The binder covers a patch of a DUF1653 domain-containing protein made of strands, loops and a little helix, where acidic side chains lie among nonpolar ones. It is a 125-residue nanobody (VHH), numbered sequentially along its chain, as is the target. Every structure and outcome here is computed, and none is measured.

Target sequence: MQPAAGIYRHYKGQRYRVLGTAHHSETMEPLVVYQALYGEHGLWVRPAAMFCETVELEGEPIPRFALEQADSDDTPDNPSTGTSS

Starting nanobody: QVQLVETGGGLVQTGGSLRLSCKASGRTFSNYYMGWFRQAPGKERDFVAKIGLSGRVTTYADSVKGRFTISRDNASNMVYLLMNNLKPEDTAVYYCAARYPYKGSYYRPSEYAYWGQGTQVTVSS

Co-folded model of the target and the binder:
């Protein structure tokens, strides 16, 4: 399973952009590629299972990374772009 | 991307009770921490209560503990604030607010992404 590309909120409060999911070239493990939206905007990778896990906050399970806005959610496509070259 | 609308405010006598409602529309209500804040004239918005995602975990300001009860119904996208034993000091505009679930200061208005328009509560002596 691959997390949607978009803006995510880490449970400690900082935001990241998920760019996509890659595969480790030797092990084939799926790795989520994401970028910090703070500081120097560093690139990070994390196994997809760990990216998608839950953590406990104030006695309740919450996503470690919660999707706030998917890249495809609010974008009306430009249909004329798709029909003209 | 959630809109919040509060209802249920009004005029009530000291010692009375009132139940505020907050209807949420938009995305995935169950993914937000919800809270109530209040603002008296000339004052900043003050924390009143918050409720976790499932409704099992609640936190209250000391000034309302034992008198106010926050609850939520995720099936109907509603948050409630039951206010008992009201005092003139409770007079304020009450706001429903939503925040993303992350480690932060639930009592600070700046942590909340979405706000309702507010509903007036006036407690007469």
């Amino acid at each position: 399973m691959q997390p949607a590309a978009g803006i995510y909120r880490h449970y400690k409060g900082q935001r990241y952009r998920v760019l996509g999911t890659a595969h480790h070239s030797e092990t084939m493990e799926p790795l989520v590629v994401y970028q910090a939206l703070y500081g120097e905007h560093g690139l990070w990778v994390r196994p997809a299972a760990m990216f998608c896990e839950t953590v406990e906050l104030e006695g309740e399970p919450i996503p470690r990374f919660a999707l706030e806005q998917a890249d495809s959610d609010d974008t009306p496509d430009n249909p004329s772009t798709g029909t003209s070259s | 991307q959630v809109q919040l609308v509060e209802t249920g405010g009004g005029l009530v006598q000291t010692g009375g009770s009132l139940r505020l409602s907050c209807k949420a529309s938009g995305r995935t209500f169950s993914n937000y921490y919800m809270g109530w804040f209040r603002q008296a004239p000339g004052k900043e918005r003050d924390f009143v209560a918050k409720i976790g995602l499932s409704g099992r975990v609640t936190t209250y300001a000391d000034s309302v503990k034992g008198r106010f009860t926050i609850s939520r119904d995720n099936a109907s996208n509603m948050v409630y604030l039951l206010m008992n034993n009201l005092k003139p000091e409770d007079t304020a505009v009450y706001y429903c607010a939503a925040r993303y679930p992350y480690k932060g200061s639930y009592y600070r208005p700046s942590e909340y992404a979405y706000w309702g328009q507010g509903t007036q509560v006036t407690v007469s002596s």

At the start, the nanobody's CDR1 loop reaches target Leu57 and Asp73, CDR2 meets Glu58 and Glu60, and CDR3 lies against target residues including Arg9, Tyr11 and Glu68. Each trial mutates the parent, the best nanobody so far, and is compared with it.

Trial 1. Tyr33 in CDR1 rests against target Leu57. Does the Y33A variant lose affinity for the target?

Prediction: No, affinity is roughly preserved. Ala33 makes no lasting contact, so the ring appears dispensable in this pose. The parent stays.

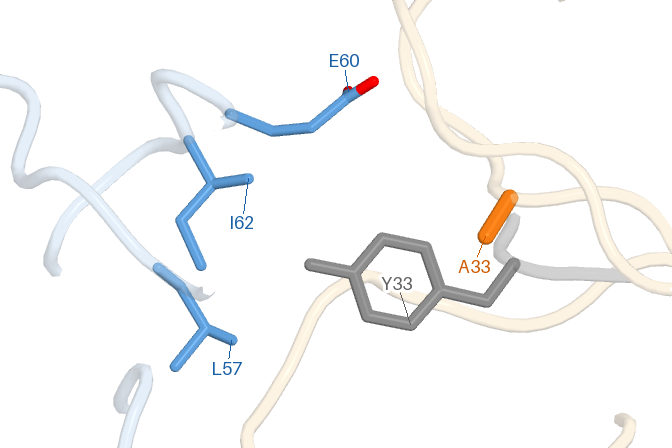
Y33A beside target Leu57, Glu60 and Ile62, with the old side chain gray, the new one orange and target residues blue. Throughout, dashed lines are the polar contacts of just the one model drawn; the description keeps to bonds found in a majority of the models.

Trial 2. Arg27 in CDR1 forms a salt bridge with target Asp73, and Gly55 in CDR2 grazes target Glu60. How does R27H+G55S affect the thermodynamic favourability of binding?

Prediction: It is essentially unaffected. Neither new residue holds a contact, which suggests that this parent depends little on the bridge. Neither mutation is kept.

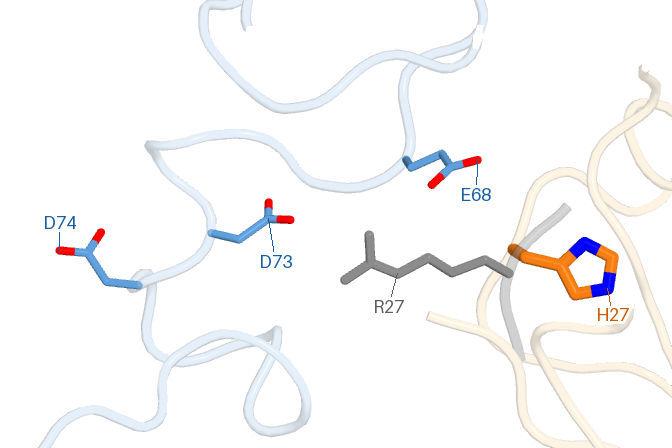
R27H with target Glu68, Asp73 and Asp74.

Trial 3. In CDR2, Lys50 pairs with the charge of target Glu58, while Gly52 brushes target Glu60. What happens to binding in the K50N+G52H variant?

Prediction: It likely goes down, and no reliable pose emerges. Asparagine cannot supply the positive charge, and histidine may crowd a place suited to glycine. Either could be responsible.

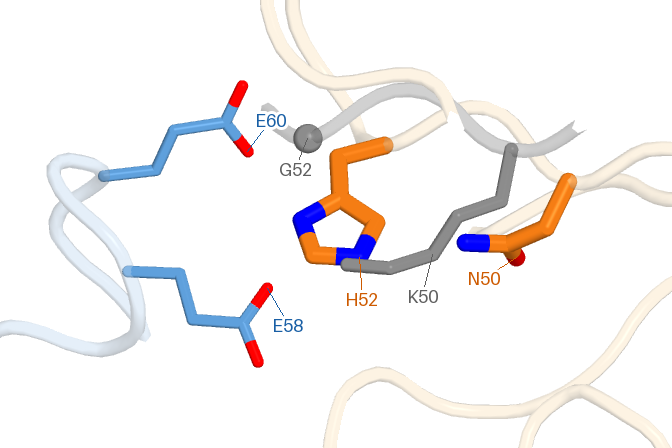
K50N+G52H with target Glu58 and Glu60.

Trial 4. Tyr33 leans on target Leu57, and Tyr100 in CDR3 on target Glu68. Is Y33V+Y100S a neutral change for binding?

Prediction: No, it is detrimental, and the pose becomes uncertain. Because alanine is tolerated at 33, suspicion falls on the lost Tyr100 ring, although branched valine could cause trouble of its own.

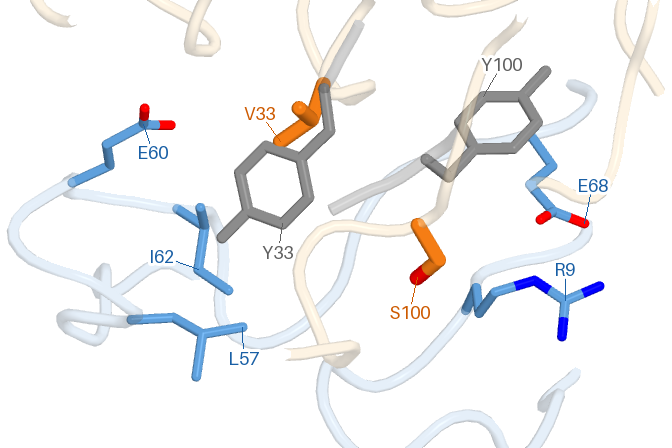
Y33V+Y100S with target Arg9, Leu57, Glu60, Ile62 and Glu68.

Trial 5. Tyr102 in CDR3 lies against target Arg9, Tyr11 and Gly13. Does binding get worse or better with Y102I?

Prediction: Much better, most likely. Ile102 touches the same residues, but CDR1 gains a hold: Thr28 meets target Leu67 and hydrogen-bonds to the Glu68 backbone, and Asn31 settles against target Ala66. Ser54 loses its backbone hydrogen bond to target Glu60, and Pro101 leaves target Ile62. The more compact nonpolar side chain may let the nanobody seat differently. This variant becomes the parent.

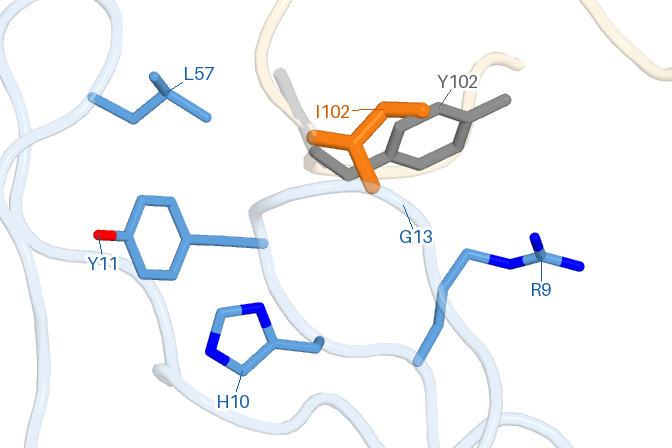
Y102I with target Arg9, His10, Tyr11, Gly13 and Leu57.

Trial 6. Arg27 lies against target Asp73 in a salt bridge, and Ile102 covers target Arg9, Tyr11 and Gly13. Does R27L+I102V cost affinity?

Prediction: Yes, affinity is lost. Val102 keeps the same partners, but Leu27 has no stable contact and Thr28 releases target Leu67 and Glu68. Losing the charge may loosen CDR1, or valine may fill its site less well.

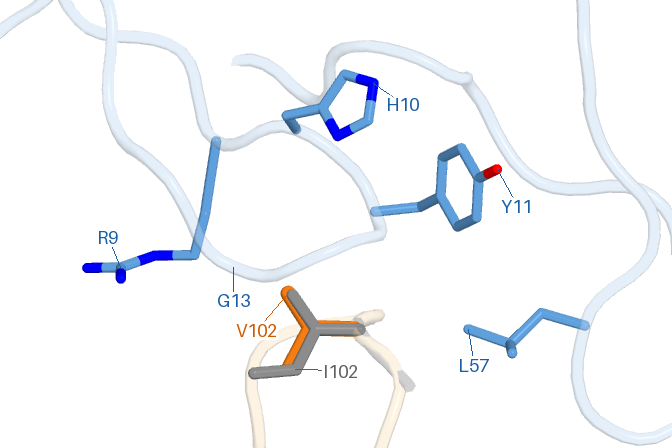
I102V with target Arg9, His10, Tyr11, Gly13 and Leu57.

Trial 7. The nanobody's Val57, in CDR2, skims target Glu58, Gly59 and Glu60. How does V57Q affect the favourability of binding?

Prediction: It goes down. Gln57 presses on target Glu60, while Ser54 loses its hydrogen bond to that residue and Lys103 stops packing against target Tyr11. The longer side chain may disturb the arrangement around Glu60, so a closer contact need not help.

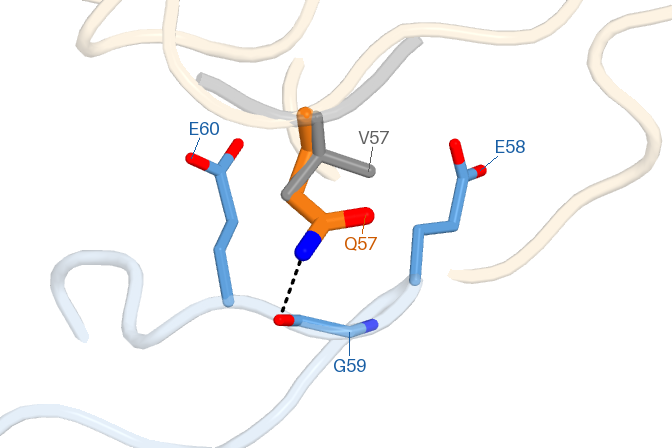
V57Q with target Glu58, Gly59 and Glu60.

Trial 8. Arg27 bridges to target Asp73, and Tyr106 in CDR3 just reaches target Glu58. What happens to binding with R27K+Y106F?

Prediction: It likely goes up. Lys27 retains the positive charge but only grazes Asp73, and Phe106 remains at the fringe of Glu58. These contacts do not explain the gain. Both mutations enter the parent.

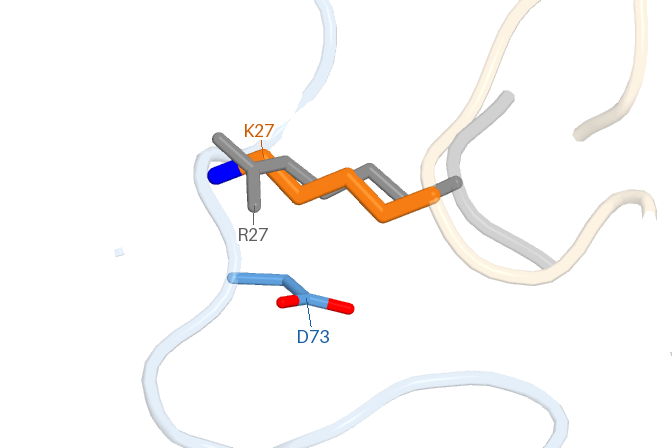
R27K with target Asp73.

Trial 9. Lys103 in CDR3 rests on target Tyr11, their backbones joined by a hydrogen bond, and Phe106 lightly touches target Glu58. Is K103I+F106Y neutral for binding?

Prediction: No, it is beneficial. Ile103 keeps both interactions with Tyr11, and the restored Tyr106 stays marginal. A branched nonpolar side chain may suit the aromatic neighbour and steady the backbone, though the two mutations are not separated. Both carry forward.

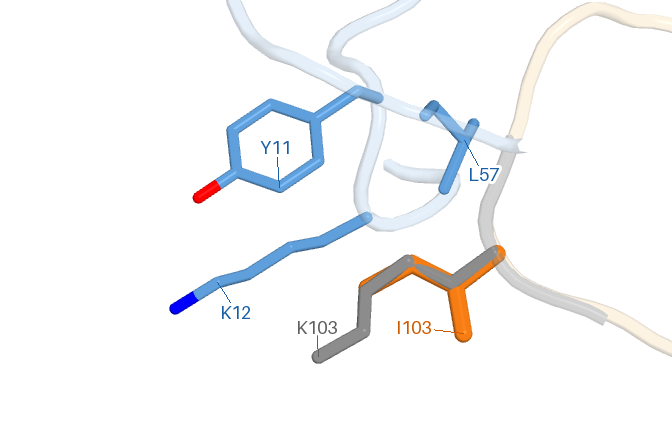
K103I with target Tyr11, Lys12 and Leu57.

Trial 10. Asn31 in CDR1 sits against target Ala66 and hydrogen-bonds to the Leu67 backbone, while Tyr100 contacts target Arg9 and Glu68. Is binding worse or better with N31D+Y100A?

Prediction: Much worse, most likely, with no dependable pose. The pair removes both a side-chain hydrogen-bond donor and a broad ring, and either loss might suffice.

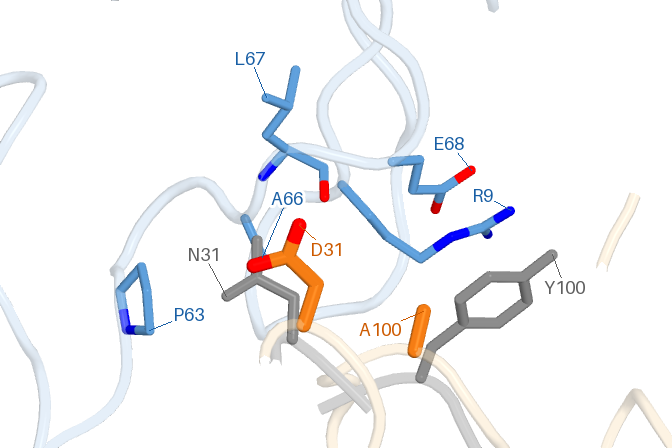
N31D+Y100A laid onto the parent's pose, with target Arg9, Pro63, Ala66, Leu67 and Glu68.

Trial 11. Gly52 is at the edge of target Glu60, and Tyr100 spans target Arg9 and Glu68. Does the G52N+Y100I variant lose affinity?

Prediction: Yes, a great deal, and its placement is unresolved. Isoleucine may be a poor substitute for a flat ring against those long side chains, or position 52 may have no room for asparagine.

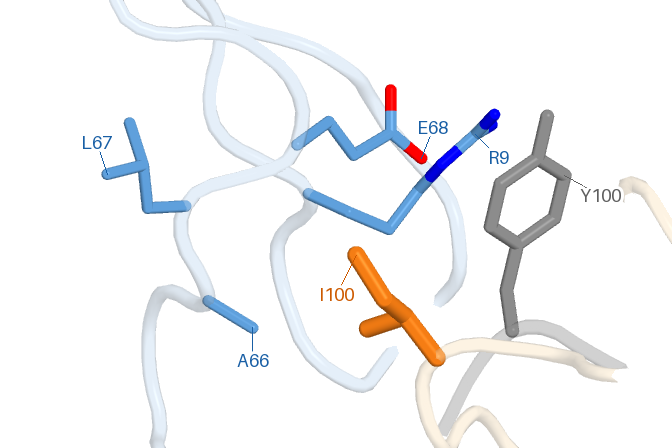
Y100I with target Arg9, Ala66, Leu67 and Glu68.

Trial 12. Ile102 contacts target Arg9, Tyr11 and Gly13, and Ile103 both packs and pairs backbones with Tyr11. How does I102Y+I103G affect the favourability of binding?

Prediction: It falls sharply, leaving no trustworthy pose. Tyrosine is already the less favoured residue at 102 in trial 5, and glycine probably adds to the damage by removing packing and making the loop more flexible.

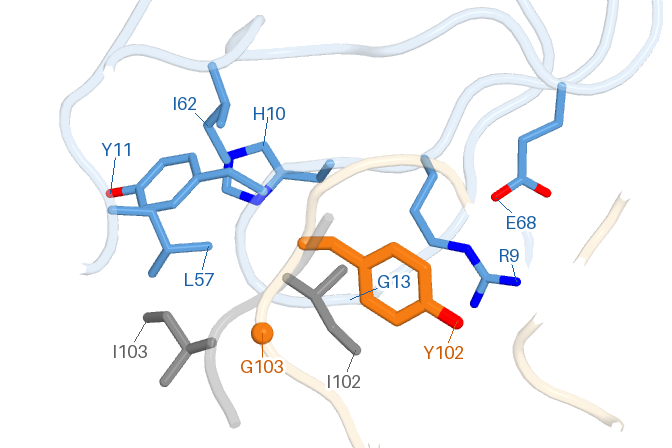
I102Y+I103G with target Arg9, His10, Tyr11, Gly13, Leu57, Ile62 and Glu68.

Trial 13. Leu53 in CDR2 lies on target Glu60 and Ile62, its backbone hydrogen-bonded to Glu60. Gly104 in CDR3 grazes target Glu58. What happens to binding with L53V+G104N?

Prediction: It likely drops steeply, and the complex has no convincing arrangement. Valine may be too short to reach Ile62, or asparagine may strain a loop that relies on glycine.

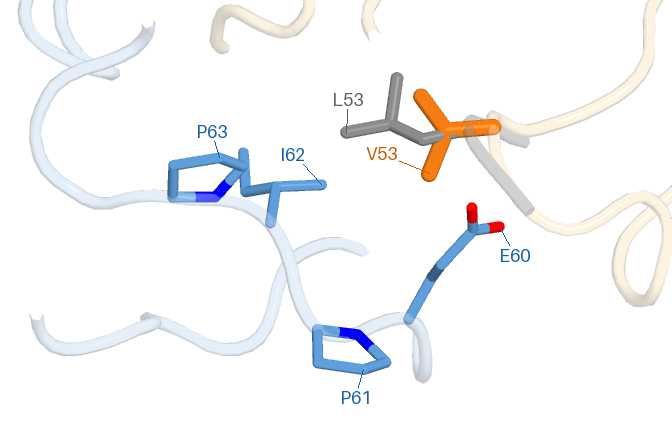
L53V with target Glu60, Pro61, Ile62 and Pro63.

Trial 14. In this parent, Tyr33 hydrogen-bonds to the backbone of target Leu57 and contacts Leu57, Glu58 and Ile62. Leu53 covers target Glu60 and Ile62. Is Y33L+L53E a neutral change?

Prediction: No, it is strongly detrimental, with no clear pose. Glu53 would bring a negative charge beside Glu60, and Leu33 cannot make the side-chain hydrogen bond. The tolerance of alanine in trial 1 may no longer apply, since Tyr33 now does more.

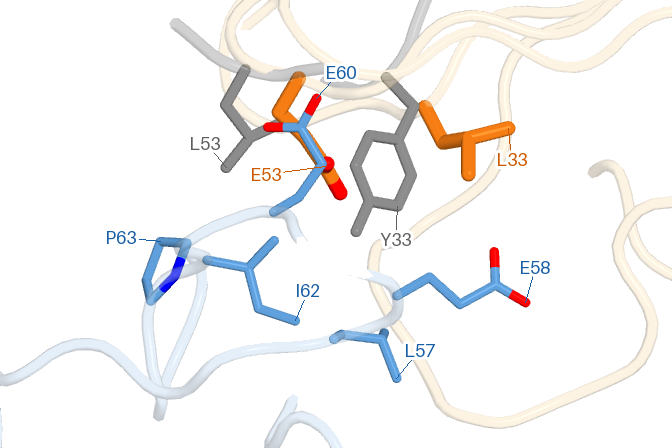
Y33L+L53E with target Leu57, Glu58, Glu60, Ile62 and Pro63.

Trial 15. Lys27 forms a salt bridge with target Asp73 in this parent, and Leu53 rests on target Glu60 and Ile62. Does K27H+L53W make binding worse or better?

Prediction: Far worse, most likely, and no pose is credible. Histidine at 27 is tolerated in trial 2, which points toward tryptophan being too bulky, although that comparison involves a different parent.

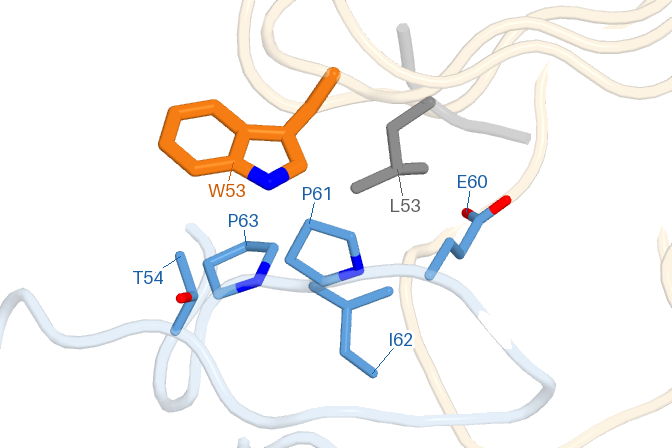
L53W with target Thr54, Glu60, Pro61, Ile62 and Pro63.

Trial 16. Asn31 touches target Ala66 and bonds to the Leu67 backbone. Does N31D alone lose affinity?

Prediction: Yes, heavily. Asp31 makes no lasting contact, Thr28 lets go of target Leu67 and Glu68, and Ser54 loses its hydrogen bond to target Glu60, although Pro101 regains target Ile62. Aspartate has asparagine's shape but lacks its donor group and brings charge to an acidic surface, which probably unseats CDR1. This mutation could account for trial 10 without Y100A.

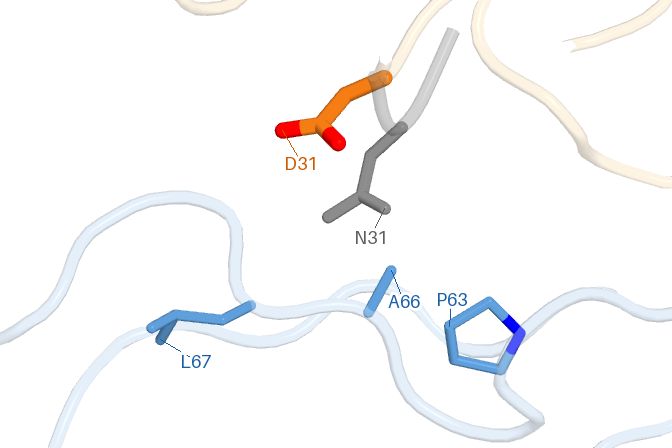
N31D with target Pro63, Ala66 and Leu67.

Trial 17. The nanobody's Val57 brushes target Glu58, Gly59 and Glu60, and Ile103 lies against target Tyr11 with their backbones bonded. How does V57T+I103G affect the favourability of binding?

Prediction: It goes down greatly. Thr57 keeps the light contacts, and Gly103 keeps the backbone bond but loses the packing. Ser54 also loses its hydrogen bond to target Glu60. The missing side chain at 103 is a plausible cause, but that Ser54 bond also disappears with V57Q, so threonine may share the blame.

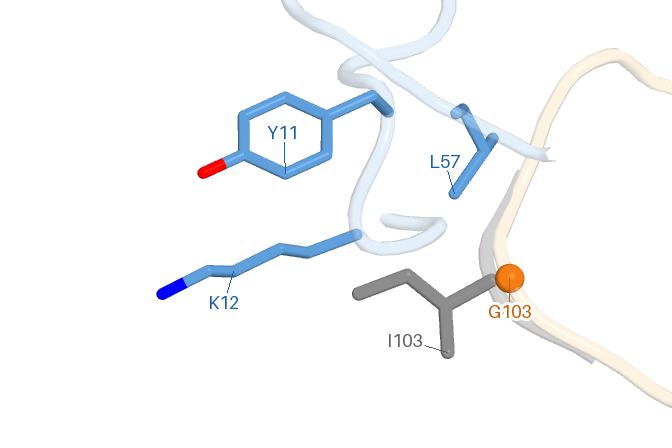
I103G with target Tyr11, Lys12 and Leu57.

The best design overall comes from trial 9. It carries R27K, Y102I and K103I, has a confidently modelled interface, and is predicted to bind far better than the starting nanobody.

Final nanobody: QVQLVETGGGLVQTGGSLRLSCKASGKTFSNYYMGWFRQAPGKERDFVAKIGLSGRVTTYADSVKGRFTISRDNASNMVYLLMNNLKPEDTAVYYCAARYPIIGSYYRPSEYAYWGQGTQVTVSS

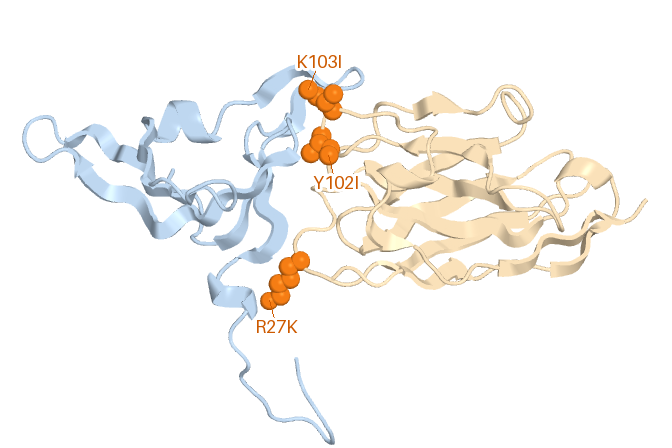
The final complex, with the target pale blue, the binder pale orange and side chains that differ from the start as orange spheres.

Against this target, the predictions favour compact nonpolar side chains at binder positions 102 and 103. Isoleucine at 102, facing target Arg9, Tyr11 and Gly13, has the clearest support, while Ile103 combines packing with a backbone bond to Tyr11. They also favour neutral hydrogen-bonding residues, Thr28 and Asn31, along target residues 66 to 68.

The best model meets the target's acids with Lys27 at Asp73, Lys50 and Arg99 at Glu58, and the hydrogen-bonding Ser54 at Glu60. Binder Tyr33 and Leu53 cover the nonpolar patch at target Leu57 and Ile62, and Tyr100 lies across target Arg9 and Glu68.

The predictions argue most directly against aspartate at binder position 31, glutamine at 57 and tyrosine at 102. With less certainty, because the evidence comes from paired mutations, they discourage glycine at 103, replacing Lys50, Leu53 or Tyr100, and adding side chains at Gly52 or Gly104.